Side-chain changes in a nanobody against a bacterial DNA cytosine methyltransferase

The target, a bacterial DNA cytosine methyltransferase or possibly one domain of it: MKAVELYAGAGGMSLGLRRAGFDVIRAYDHMQCAVDIYNRNIGYHAVLADLGDIASIAPEISKLRPDLIVGGPPCQDFSSAGARVEGERANHTKIFAVYVCAAAPEWFLMENVRRAQNSAAWAEARQMLVNAGYGLTQL

The starting nanobody: EVQLVESGGGLVQPGGSLRLSCVGSGRTDDIYVWGWYRQAPGQEPEFLARIAWNGRIYYADSVKGRFTISRDLAKSTVYLQMDYLKPEDTAVYYCNALLVRTGSYAWGQGTQVTVSS

This is the structural model for those sequences.
């Protein structure tokens, strides 16, 4: 069973997936230090990428035909700062859902904090996944 | 901007067949996933089938074996071949498309399918 990990960090989730019998064939993270640690410790399949560049990366993931996509996209934090300029960070929860829908894996697993589960970003991502025919189970 | 138009609906007898078409126009290179849904009066929309850019196809259990999704990328068109139609297949049928740049769906306006003797 082939897995692709988004927002992989240093590889903690990939180790757990491997112990569960998944073949993690690609991992993505935007931080070079995380990719370097991953490739040193887990395997040579981590790739430096800004996952916000959906047009470039979605075809690559789709061609891999993963059975599982996993990831813990960073949540959007509207409560932490005072006034914010209009340049809010990209909604990576929605972006994760776009990759899932585009590559059409049989399963997905999204790790997030409990507070993010009630956010507008999660609501958009949830609707996108439901519209693609996924059943959702929250744990 | 993407617009979708369904066609091919109509009245058919039980056991009959219909082929629905959904033609996309505008920025159709942005379409990564095509889907078919239906909605009968007073019911929630029901997912039927989808085809992703990589050719992966999923069917709802209710229609697996009877319905076939296919596409013609050159014509920006997706099809739903519906065989062995039953009265419970009566509904308005919608196509949609996932637009990858925005992460949003475009929806067609629907085409009526009526299965009755």

The site was formed by target helices carrying I54 to K63, K94 to A103 and M128 to A132, together with the loops that follow them. The nanobody met it with all three CDRs and with framework residues Y37 and F47. Numbering runs sequentially along each chain and follows no antibody scheme. Nothing was measured at the bench: the structures and all effects on binding were computed.

The first variant changed binder Y105F. In the starting design, which served as the reference, this CDR3 tyrosine lay against target M128 and N131 and hydrogen-bonded to the M128 backbone. Given Y105F, the variant was expected to roughly equal the reference in binding, and the change was not kept. Phenylalanine retained only the packing against M128, suggesting that the hydrogen bond contributed little.

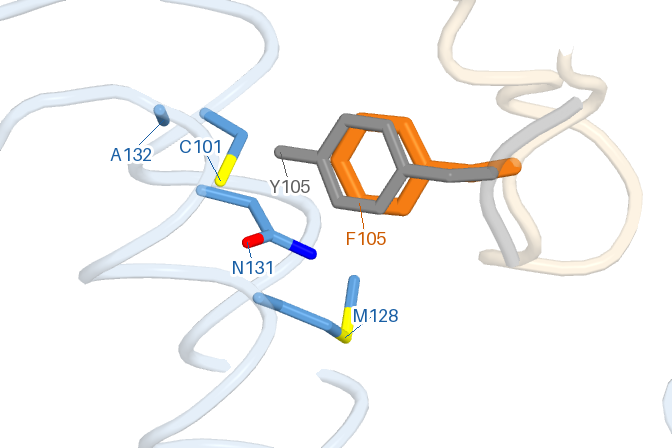
Binder Y105F, with the old side chain in gray, the new one in orange, and target C101, M128, N131 and A132 in blue. Dashes in these pictures mark polar contacts in a single prediction; the discussion ignores those that don't recur across predictions.

Next came R56K in CDR2. The arginine formed a salt bridge with target D67 and hydrogen-bonded to the backbone of R65, P66 and A104, resting against A104 and the like-charged R65. Relative to the reference, R56K made the nanobody a poorer predicted binder. No reliable pose emerged. Since lysine preserves the charge, the loss probably reflected the reach and hydrogen-bonding geometry of the guanidinium group.

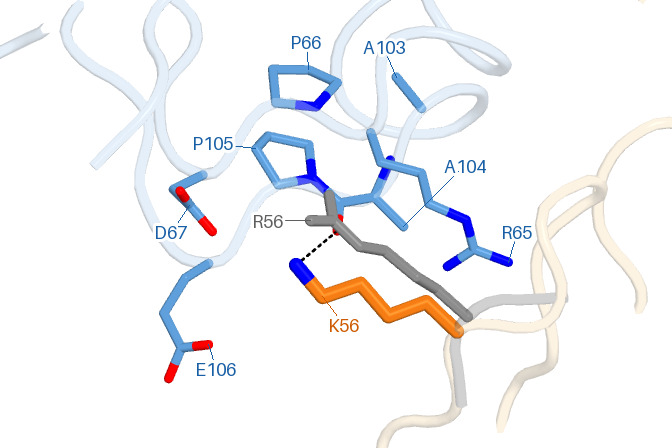
Binder R56K beside target R65 to D67 and A103 to E106.

V100A+G103I altered CDR3, where V100 contacted target I54 and G103 only grazed target K94, V98 and M128. The pair had essentially no effect on predicted binding and was set aside. I103 now packed against all of those residues, while A100 nearly lost I54. A gain at one position may have offset a loss at the other, but neither change was tested alone.

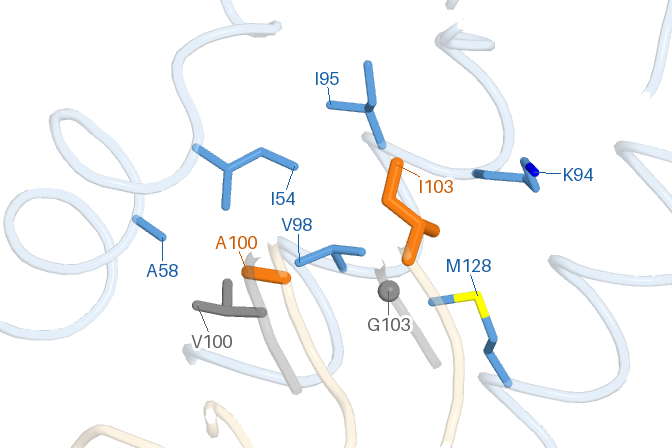
Binder V100A+G103I with target I54, A58, K94, I95, V98 and M128.

Y58V+Y105W replaced two binder tyrosines: Y58, which lay on target A104 and hydrogen-bonded to its backbone, and Y105, over target M128 and N131. The computed call was that binding stayed about flat, so the reference stood. V58 made no persistent contact, and W105 rested on target C101 and M128. Either Y58 was dispensable or the larger ring at 105 compensated for it.

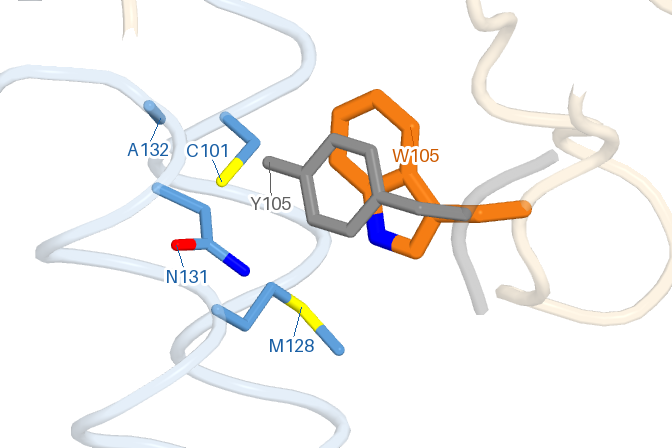
Binder Y105W with target C101, M128, N131 and A132.

In N54Q+G103E, the lightly engaged glycine was changed along with CDR2 N54, which hydrogen-bonded to the backbone of target S62 and A103 and, through its own backbone, to R65. Given both changes, the variant was expected to bind about as well as the reference, and neither was retained. Q54 lost those bonds and lay against target S62 and K63. E103 reached target I54, K94 and V98, its backbone bonding to K94. The new CDR3 contacts may have balanced the losses in CDR2.

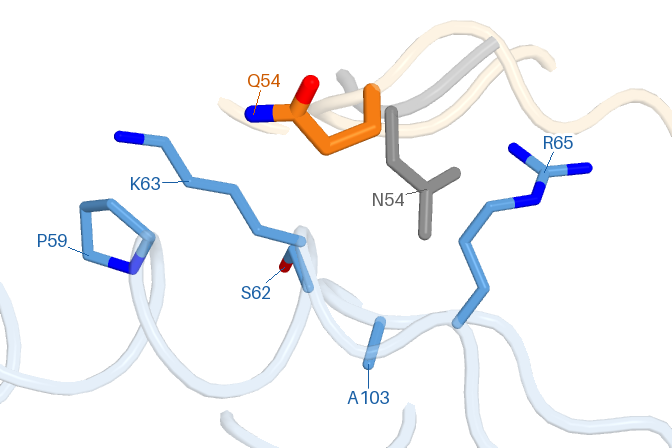
Binder N54Q with target P59, S62, K63, R65 and A103.

R56N returned to the binder arginine that paired with target D67 and the neighboring backbone. Relative to the reference, it made the nanobody a far poorer binder in the prediction. The complex could not be placed with confidence, but a short, neutral amide presumably could neither span that distance nor replace the salt bridge.

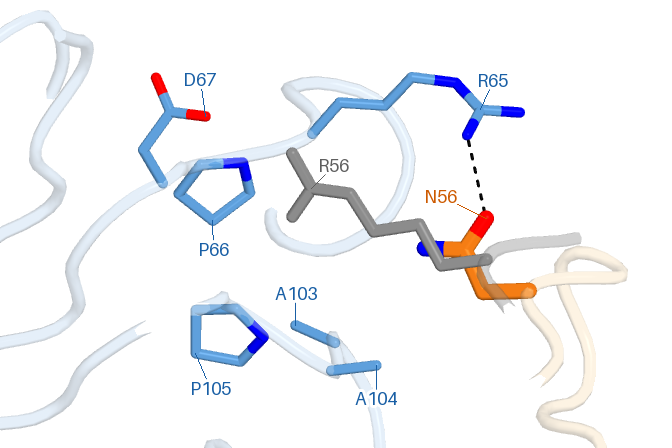
Binder R56N beside target R65 to D67 and A103 to P105.

Y105R put an arginine where the binder's ring had covered target M128 and N131. The change greatly weakened predicted binding. There was no trustworthy pose to inspect. Since phenylalanine had been tolerated, the likely problem was a flexible, charged side chain on a surface suited to an aromatic ring.

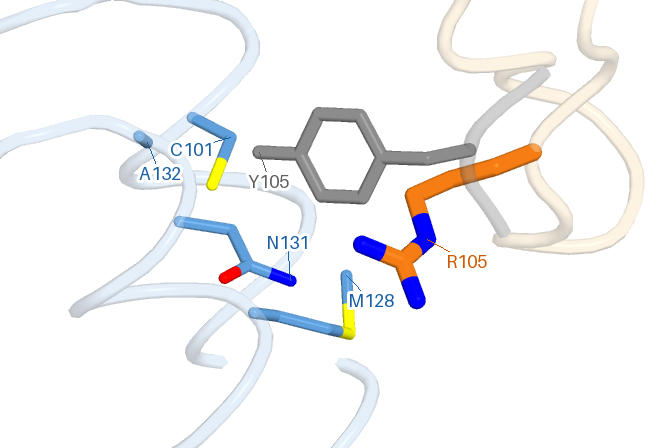
Binder Y105R with target C101, M128, N131 and A132.

L98S changed the CDR3 leucine that sat against target C101 and M128. Here the call was that predicted binding went sharply down. The modelled pose was uncertain, but serine was probably too small and polar to cover these nonpolar, sulfur-containing side chains.

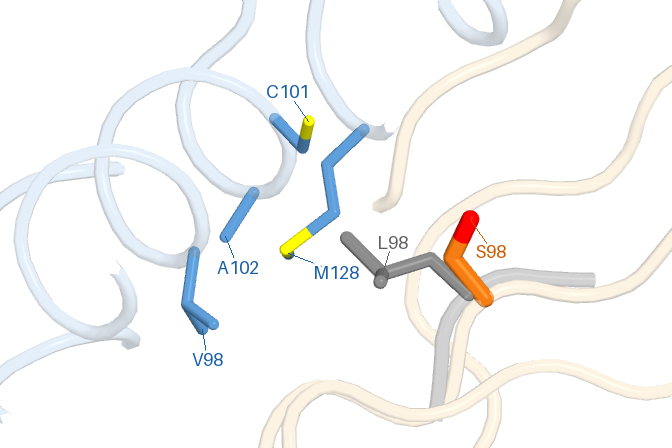
Binder L98S with target V98, C101, A102 and M128.

L98F changed the same leucine, facing target C101 and M128, to an aromatic residue. Given L98F, the variant was expected to surpass the starting design in binding, and it became the reference. F98 kept both contacts and added target V98 and A102. The larger ring appeared to fill the hydrophobic patch between the two helices more completely.

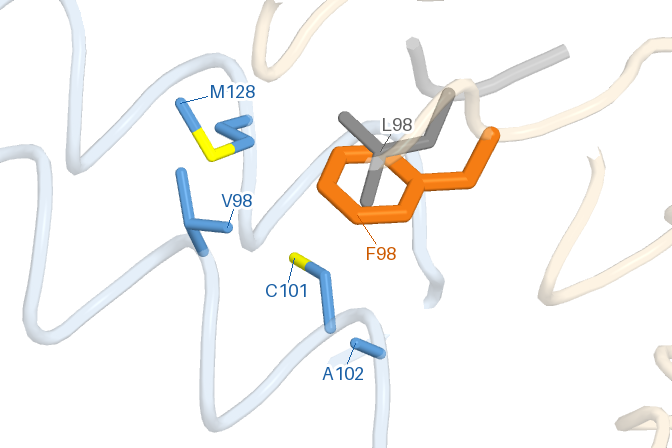
Binder L98F with target V98, C101, A102 and M128.

On that background, F98Y added a hydroxyl to the binder ring lying among target V98, C101, A102 and M128. Relative to the reference, this gave a much poorer predicted binder, and F98 stayed. No dependable pose was obtained. Burying a hydroxyl without a partner would be costly, which together with the serine result suggested that this position needed to be fully nonpolar.

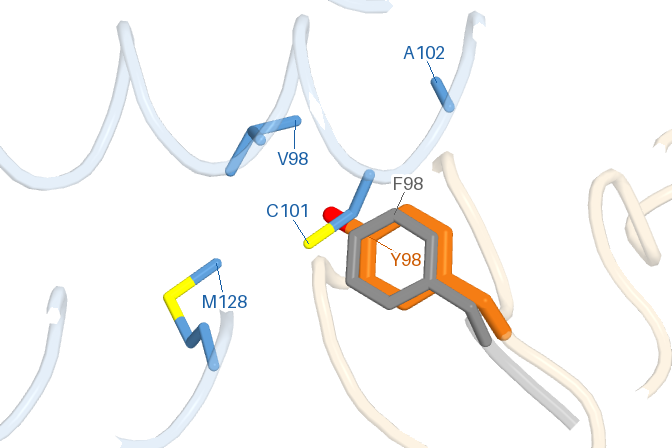
Binder F98Y with target V98, C101, A102 and M128.

V100T+Y105D followed. In the current reference, binder V100 only brushed target I54, A58, V98 and A102, while Y105 covered M128 and N131 and bonded to the backbone of M128 and A132. The pair severely weakened computed binding and left no convincing pose. Trading the ring for a charge was the likelier cause, by analogy with Y105R, although a contribution from the threonine could not be excluded.

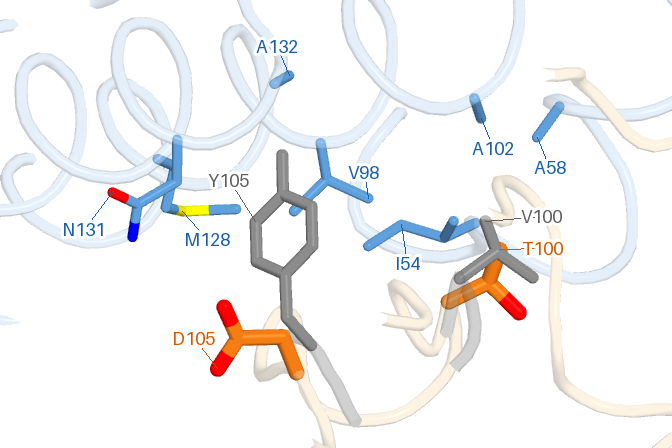
Binder V100T+Y105D with target I54, A58, V98, A102, M128, N131 and A132.

R56V replaced the binder arginine, still paired with target D67 and bonded to the backbone of R65 and P66, with a small branched residue. The prediction was that binding went down, and the reference was kept. V56 touched target R65, but the salt bridge and hydrogen bonds were gone. All three substitutions thus pointed to a need for arginine's polar network, though the contacts did not explain why asparagine cost the most.

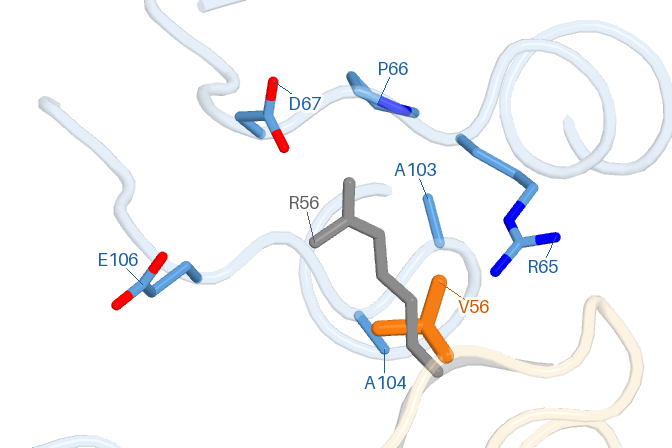
Binder R56V beside target R65 to D67, A103, A104 and E106.

Y32F+Y105H paired a change in CDR1, where Y32 lay across target A58, P59, S62 and A102, with another at the tyrosine over target M128 and N131. Given these changes, binding was expected to be about equal to that of the reference, which remained in place. F32 held the same contacts apart from A58. H105 packed against target M128, N131 and A132 without the tyrosine's hydrogen bonds, while binder Y37 and N96 gained bonds to the nearby target backbone. At both positions the ring seemed to matter more than the hydroxyl.

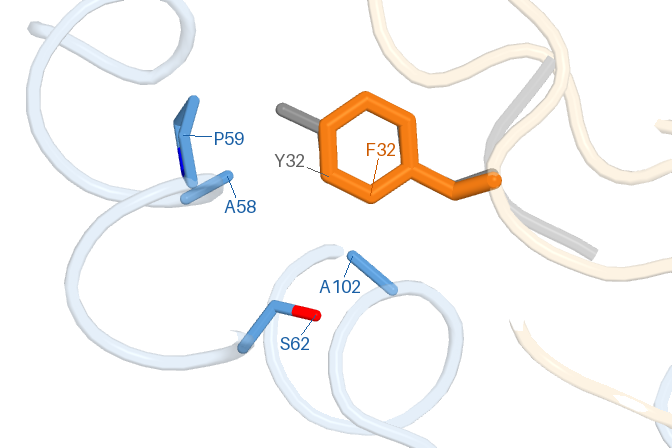
Binder Y32F with target A58, P59, S62 and A102.

G103E+Y105W combined two changes seen earlier with other partners. Binder G103 was barely in contact with target V98 and M128, and Y105 still rested on M128 and N131. Relative to the reference, the pair made the nanobody a better predicted binder, and both changes were carried forward. E103 packed against target I54 and V98, presumably through its methylene groups, as no salt bridge appeared. W105 spread over target C101, M128, N131 and A132 and bonded to the M128 backbone, while binder Y37 and R50 made additional bonds to target backbone. Broader coverage of the helices was a plausible reason, but neither change could be credited alone.

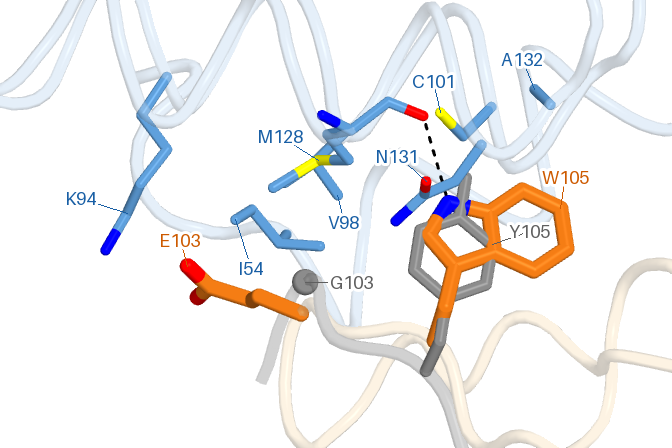
Binder G103E+Y105W with target I54, K94, V98, C101, M128, N131 and A132.

V33F enlarged a CDR1 valine that made only glancing contact with target C101, A102 and A104. It weakened predicted binding by a wide margin and was dropped. F33 reached target C101 and A132, while binder W105 lost its contact with C101. The added ring may have crowded an already filled region, although this modest rearrangement hardly accounted for so large a loss.

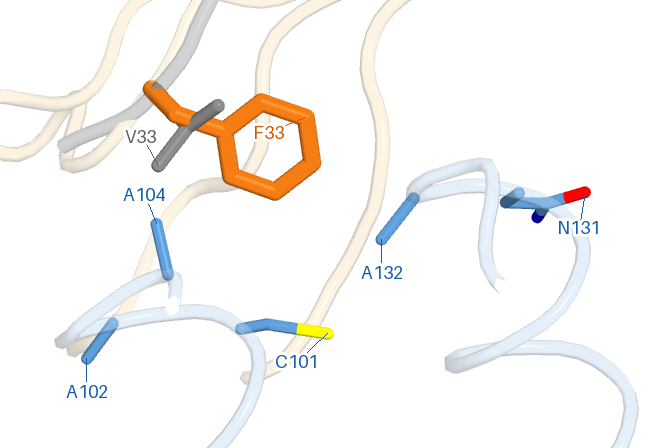
Binder V33F with target C101, A102, A104, N131 and A132.

The best design overall was L98F+G103E+Y105W, which had a confidently modelled interface and was predicted to bind far better than the starting nanobody. Its sequence was: EVQLVESGGGLVQPGGSLRLSCVGSGRTDDIYVWGWYRQAPGQEPEFLARIAWNGRIYYADSVKGRFTISRDLAKSTVYLQMDYLKPEDTAVYYCNAFLVRTESWAWGQGTQVTVSS

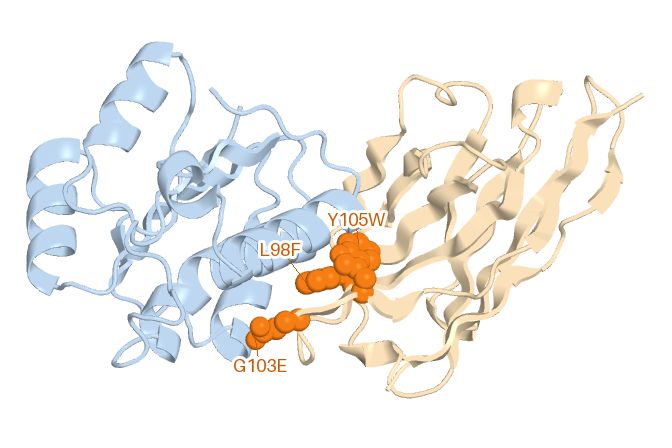
The final complex, with the target in pale blue, the binder in pale orange, and the side chains of L98F+G103E+Y105W as orange spheres.

Taken together, the predictions favored a binder that covered the hydrophobic patch at target V98, C101, A102 and M128 while holding the loop at R65 to D67 through polar contacts. On the binder, that meant a large nonpolar residue at 98, phenylalanine being the best tried, an arginine at 56, and an aromatic ring at 105, with tryptophan doing best when accompanied by glutamate at 103. Binder Y32, Y37, F47, R50, W53 and N54 supplied the surrounding packing and hydrogen bonds, though their individual contributions were not isolated. The predictions argued against a hydroxyl-bearing side chain at 98, a charged one at 105, a bulky ring at 33, and replacing R56, even with lysine.